Q: The target is a helix-turn-helix transcriptional regulator from Actinomycetes, or possibly one domain of it: MTLMDTMTRPTLTRRERVVLARLDEEVTLEEIARELYVTRNTVKSQVRSVYRKLGISSRAEAVRAAKGLDLR

The starting binder is a nanobody, numbered sequentially along its chain: QVQLQESGGGLVQAGGSLRLSCAASGSISRIFIMGWYRQAPGKQRELVAAIYGKSVTDYANSVKGRFTISRDNAANTVYLQMNSLKPEDTAVYYCNVRLIDRGYRIYQYWGQGTQVTVSS

Structure prediction before any mutation:
Amino acid sequence: MTLMDTMTRPTLTRRERVVLARLDEEVTLEEIARELYVTRNTVKSQVRSVYRKLGISSRAEAVRAAKGLDLR
Amino acid sequence: QVQLQESGGGLVQAGGSLRLSCAASGSISRIFIMGWYRQAPGKQRELVAAIYGKSVTDYANSVKGRFTISRDNAANTVYLQMNSLKPEDTAVYYCNVRLIDRGYRIYQYWGQGTQVTVSS
Repeated sequence: MTLMDTMTRPTLTRRERVVLARLDEEVTLEEIARELYVTRNTVKSQVRSVYRKLGISSRAEAVRAAKGLDLR
Repeated sequence: QVQLQESGGGLVQAGGSLRLSCAASGSISRIFIMGWYRQAPGKQRELVAAIYGKSVTDYANSVKGRFTISRDNAANTVYLQMNSLKPEDTAVYYCNVRLIDRGYRIYQYWGQGTQVTVSS
């Protein structure tokens, strides 16, 4: 059985791209929130959304994906 | 619309080698992740190897040192060189690509799968 295409076409918003660009293996969500002048819950929500949209499940994978997207 | 064409699977003796290829064609925006996943009967699909952008790689622990992922960016093709194959590597191998367009839309495609069987 072969799966050729799953047509989920979410868009990374500007805020999501900014949050993704600031992720690394060590940074806390609170630190990102402080730098972006938003709440930690806002950052957490953005991170969850980015993981879903990119089809990833870990911080390490997100850092790699940001490099592949040339956000850093 | 992107099509993935996988090749290189088959039957091989333990200790042998195979090279998988996956070529992406069609209306191809920027591919930011290419990778190989595998699924053995009764098991969940698992990551084997992925390449992010041009050169950042990740490998499952069970294949490190034996498998090498690479890509030919000009040909939108990803390869998996599989050396020192073991019966435990027997599975259907699936190519996966993730693309981003100028509007930051994310697309994901899976290949049809190619069977790899390693006999003892």

A: All structures and binding changes here are computed predictions, not experimental observations.

Q: The binder's Q108, in CDR3, only grazes target D5. Does Q108M sacrifice binding strength?

A: No, predicted strength improves. Methionine also brushes target L54 and G55, while binder R30 loses its salt bridge to target D70. A nonpolar side chain may suit the spot beside L54, but such faint contacts hardly explain the gain. This mutant becomes the working design.

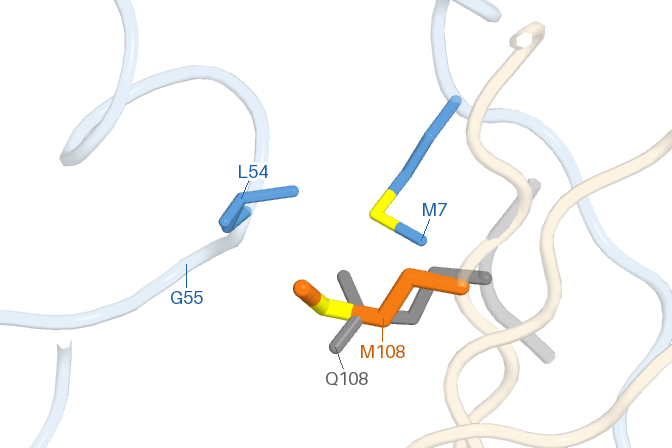
Q108M with target M7, L54 and G55; close-ups show the old side chain in gray, the new in orange and target residues in blue. Here and below, any dashes link polar atoms that lie close in one sampled model; the text follows the consensus of the predictions, so the two can differ.

Q: In CDR3, Y104 makes a backbone hydrogen bond with target L12 and lies against L12 and R17, while Y109 touches target D5. Hypothetically, would Y104R with Y109F make the binder worse or better?

A: Far worse, by prediction, so both are dropped. The mutant has no reliable modelled pose. A positive charge beside target R17 could be unfavorable, but this pair alone cannot assign blame.

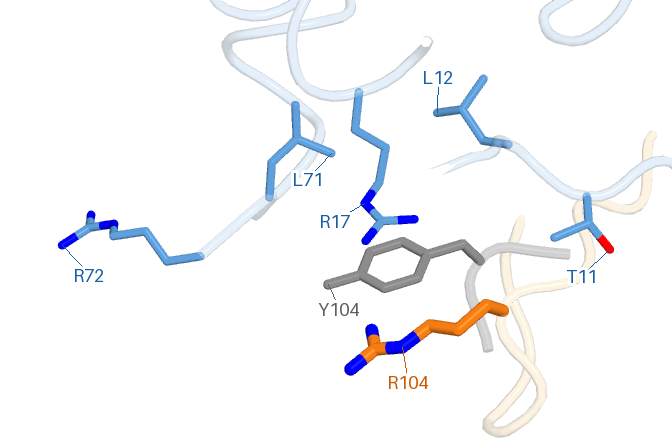
Y104R laid onto the earlier design's pose, with target T11, L12, R17, L71 and R72.

Q: CDR3's Y107 rests on target R9, and M108 skims target D5, L54 and G55. Can Y107F with M108Q be regarded as beneficial for engagement?

A: No, the pair is predicted to be detrimental. F107 still meets R9, and Q108 just grazes target T6. Binder R105 stops packing against R9 but leaves its like charge nearby, and binder R30 loses a hydrogen bond to the backbone of target G68. Undoing the earlier methionine gain plausibly contributes, though the replacements are not separated. The working design stands.

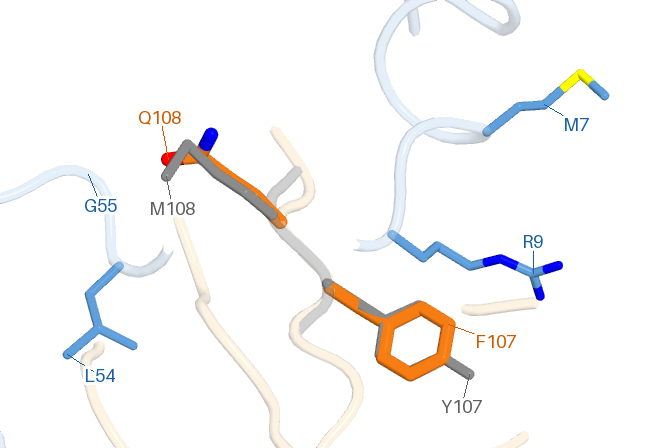
M108Q and Y107F with target M7, R9, L54 and G55.

Q: Back to binder Y109, which touches target D5. Predict the consequence of Y109F alone.

A: Probably no change in engagement, and it is not kept. Phenylalanine has no lasting target contact, so touching D5 seems to matter little. That points to Y104R as the likely cause of the earlier large loss.

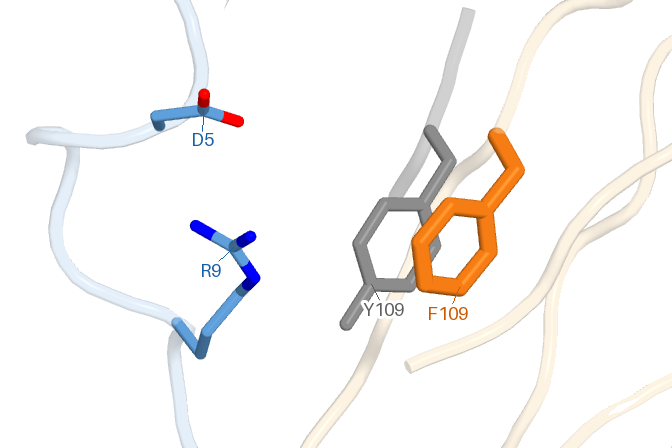
Y109F with target D5 and R9.

Q: V56, in CDR2, sits against R64 on a target helix. Does V56E sacrifice binding strength?

A: No, predicted strength is roughly preserved. Glutamate keeps the R64 contact and adds a salt bridge to target K67, but binder R30 loses its contacts with target G68 and L69. The changes may cancel, or an exposed salt bridge may be worth little. Valine stays.

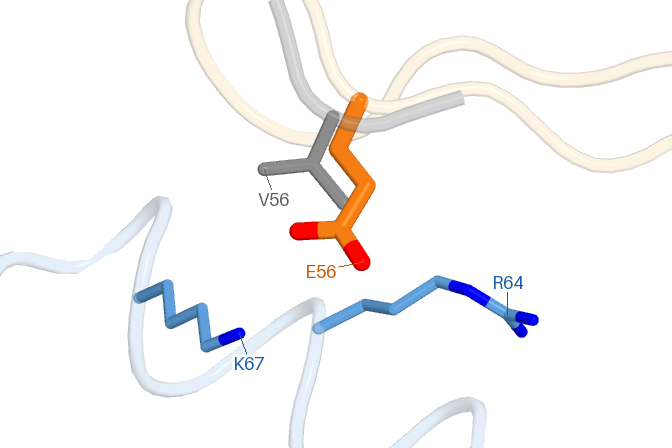
V56E with target R64 and K67.

Q: F32, in CDR1, nestles against target L54 and L69. Hypothetically, would F32Y make binding worse or better?

A: Worse, in the prediction. Tyrosine keeps both leucine contacts and even hydrogen-bonds to the L54 backbone. Perhaps that bond does not repay the cost of stripping water from a hydroxyl in a greasy site. Phenylalanine stays.

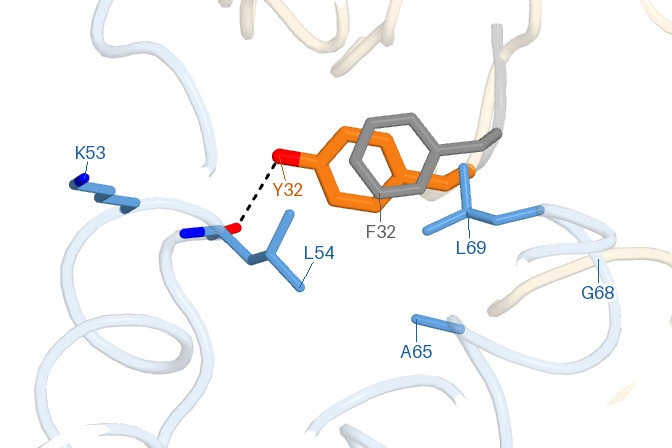
F32Y with target K53, L54, A65, G68 and L69.

Q: CDR2's D58 lies against target R64 and forms a salt bridge with it. Can D58T be regarded as beneficial?

A: No, it is predicted to be inconsequential and is not adopted. Threonine touches R64 without the salt bridge, which suggests that the charge pairing is dispensable.

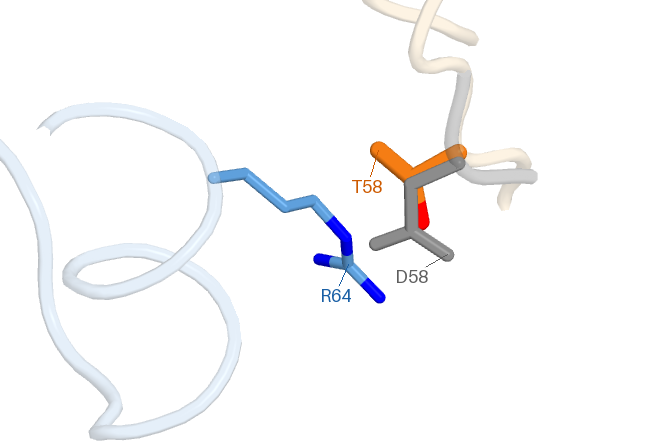
D58T with target R64.

Q: Binder D58 still pairs with target R64, and I100 in CDR3 contacts target L69. Predict the consequence of D58Y with I100F.

A: Probably weaker engagement, so neither is kept. Y58 lies on R64 without a salt bridge, and F100 reaches target L12 and L54 as well as L69. Binder V56 and I106 gain contacts with target K67 and K53 respectively, but binder R30 loses G68 and L69. The ring at 100 may crowd its neighbors, although either replacement could be responsible.

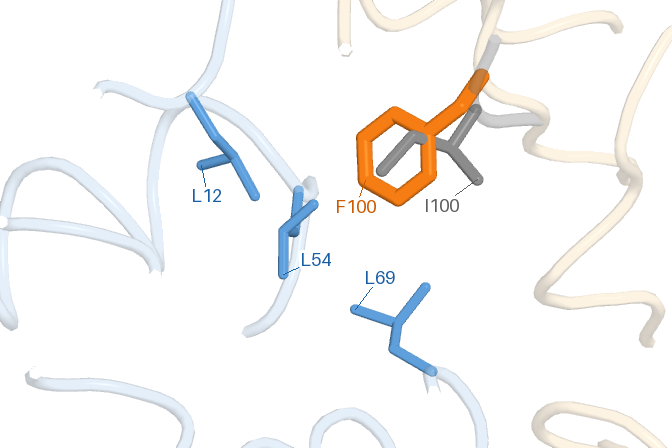
I100F with target L12, L54 and L69.

Q: Binder Y104 has its backbone bond to target L12 and its ring against L12 and R17. Does Y104W sacrifice binding strength?

A: No, modelled strength improves. Tryptophan retains those interactions and extends to target L71, and binder R30 regains its salt bridge with target D70. The larger ring probably covers more nonpolar surface without disturbing the backbone pairing. W104 joins M108 in the working design.

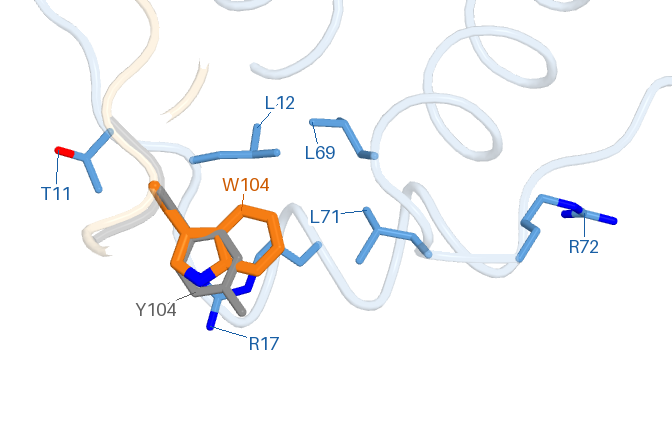
Y104W with target T11, L12, R17, L69, L71 and R72.

Q: With binder D58 bridging to target R64 and Y109 touching target D5, would D58F plus Y109M hypothetically be worse or better?

A: Neither, as predicted, and the working design is unchanged. F58 leans on R64 with no salt bridge, and M109 touches target M4 instead of D5. Both positions appear tolerant, unless opposing effects cancel.

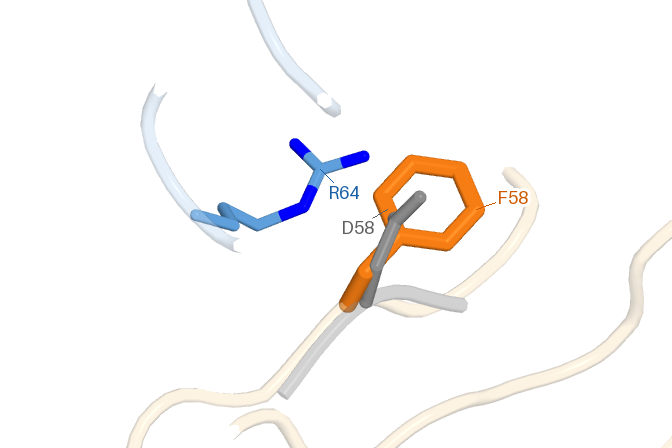
D58F with target R64.

Q: CDR3's R98 hydrogen-bonds to the backbone of target L54 and G55, and Y107 rests on target R9. Can R98M with Y107A be regarded as beneficial?

A: No, it is predicted to be highly detrimental and is discarded. M98 touches L54, but its side chain cannot supply those hydrogen bonds, and A107 meets R9 with much less surface. Binder R30 also lets go of target L69 and D70, and new contacts by binder F32 and W104 do not compensate. Losing arginine's bonds where the target helix ends is a plausible cause, but the lost ring may matter too.

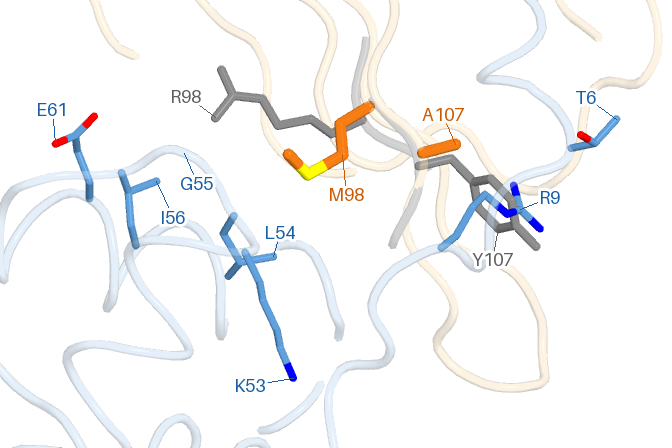
R98M and Y107A with target T6, R9, K53, L54, G55, I56 and E61.

Q: Y52, in CDR2, hydrogen-bonds to target E61 and lies along E61, R64 and A65. Predict the consequence of Y52F.

A: Probably no change in engagement. Phenylalanine gives up E61 but keeps R64 and A65, and binder Y109 leaves target D5. The hydroxyl appears to add little, though tyrosine is retained.

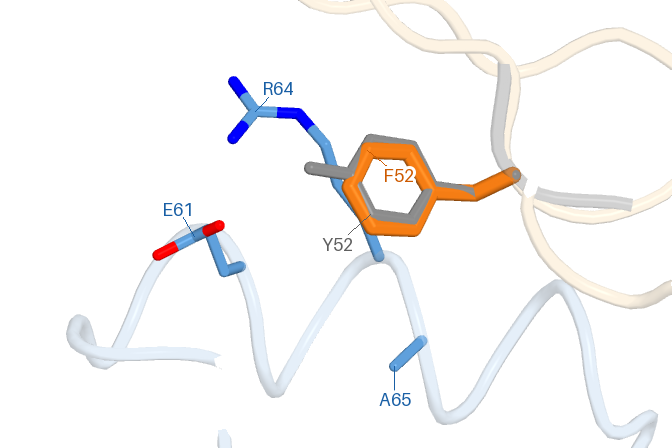
Y52F with target E61, R64 and A65.

Q: Binder F32 remains against target L54 and L69. Does F32A sacrifice binding strength?

A: Yes, predicted strength is sacrificed, so F32 stays. Alanine makes no stable target contact, and binder R30 loses its packing with target L69 and its salt bridge to D70. Added contacts from binder I106 to target L12 and K53 do not make up for it. Taken with F32Y, this suggests the site wants both bulk and nonpolar character.

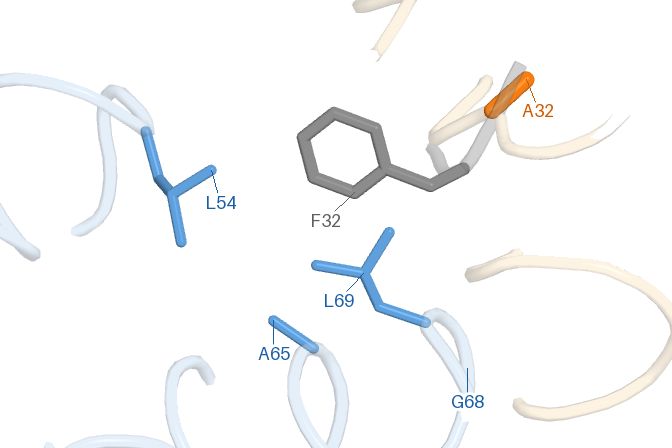
F32A with target L54, A65, G68 and L69.

Q: Binder D58 is paired with target R64, and I100 touches target L69. Hypothetically, would D58L with I100V be worse or better?

A: Better, by prediction. Leucine trades the salt bridge for packing along target A60, E61 and R64, while valine keeps L69. Binder T57 gains a hydrogen bond from its backbone to R64, and binder W104 now reaches L69. Leucine may fit the helix face, and the smaller valine may make room for tryptophan, but neither can be credited alone. Both enter the working design.

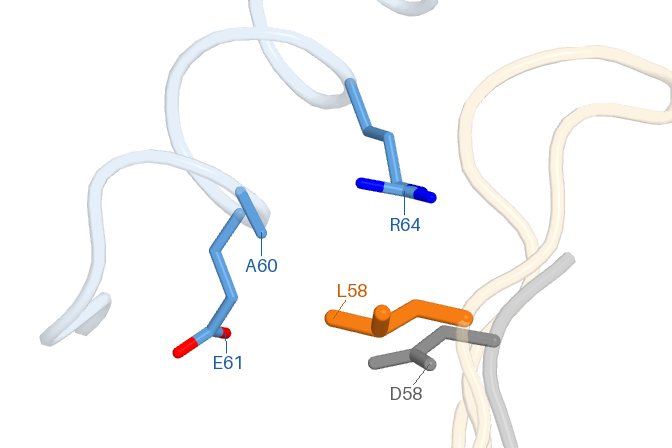
D58L with target A60, E61 and R64.

Q: Binder F32 contacts target L54 and L69, and L58 lies along target A60, E61 and R64. Can F32R with L58I be regarded as beneficial?

A: No, the prediction is strongly detrimental, and the pose shifts. R32 leaves L54, stays against L69, hydrogen-bonds to its backbone and forms a salt bridge with target D70. I58 loses A60. Binder R30 loses its bonds to target G68 and D70, and binder Y52 trades its bond to target E61 for one to the L54 backbone. A charge displacing the nonpolar ring at 32 is a likely cause, though isoleucine may contribute. Neither is kept.

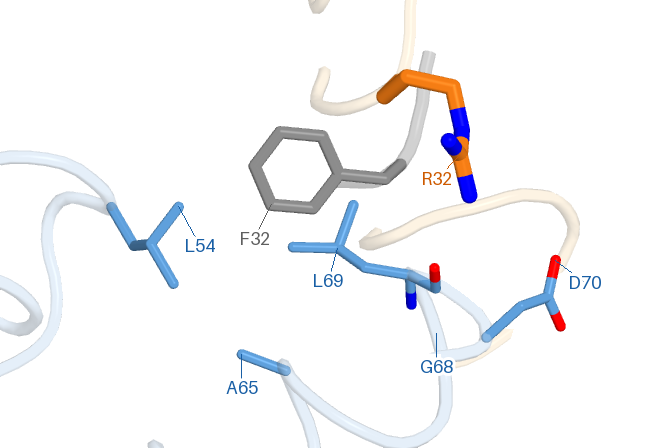
F32R with target L54, A65, G68, L69 and D70.

Q: Binder Y107 rests on target R9. Predict the consequence of Y107W.

A: Probably no change in engagement. Tryptophan also lies against R9 and finds no new partner, so the extra ring area seems unused. Tyrosine stays.

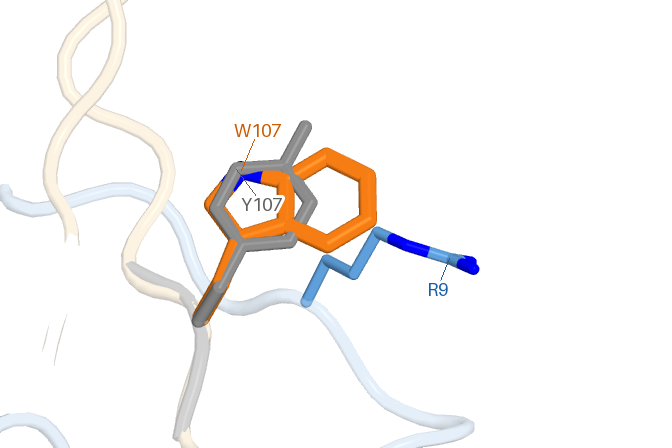
Y107W with target R9.

Q: Which design is best overall?

A: The one carrying D58L, I100V, Y104W and Q108M. It is predicted to bind far better than the start, with a confidently modelled interface: QVQLQESGGGLVQAGGSLRLSCAASGSISRIFIMGWYRQAPGKQRELVAAIYGKSVTLYANSVKGRFTISRDNAANTVYLQMNSLKPEDTAVYYCNVRLVDRGWRIYMYWGQGTQVTVSS

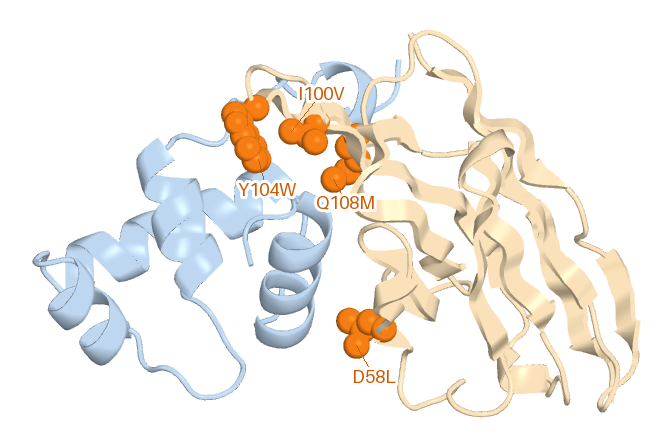
The final complex, with the target pale blue, the binder pale orange and side chains that differ from the start as orange spheres.

Q: What does this target want from a binder?

A: The predictions favor nonpolar coverage of target L12, L54, L69 and L71, held in register by backbone hydrogen bonds. On the binder, that means phenylalanine at 32, tryptophan at 104 and methionine at 108, with the backbones of 104 and 106 paired to target L12 and P10. Leucine at 58 and valine at 100 are favored as a pair.

The favored design also keeps R98 bonded to the target's L54 and G55 backbone and an aromatic ring at 107 against target R9, although their contributions are not separated. Binder R30 meets target G68 to D70, and the ring at 52 lies on target R64 and A65.

Salt bridges from binder 56 or 58, the hydroxyl at 52 and the contact from 109 bring little predicted benefit. The predictions argue against shrinking position 32 or adding a hydroxyl there and, from paired replacements, against arginine at 32 or 104 and tentatively a bulky ring at 100.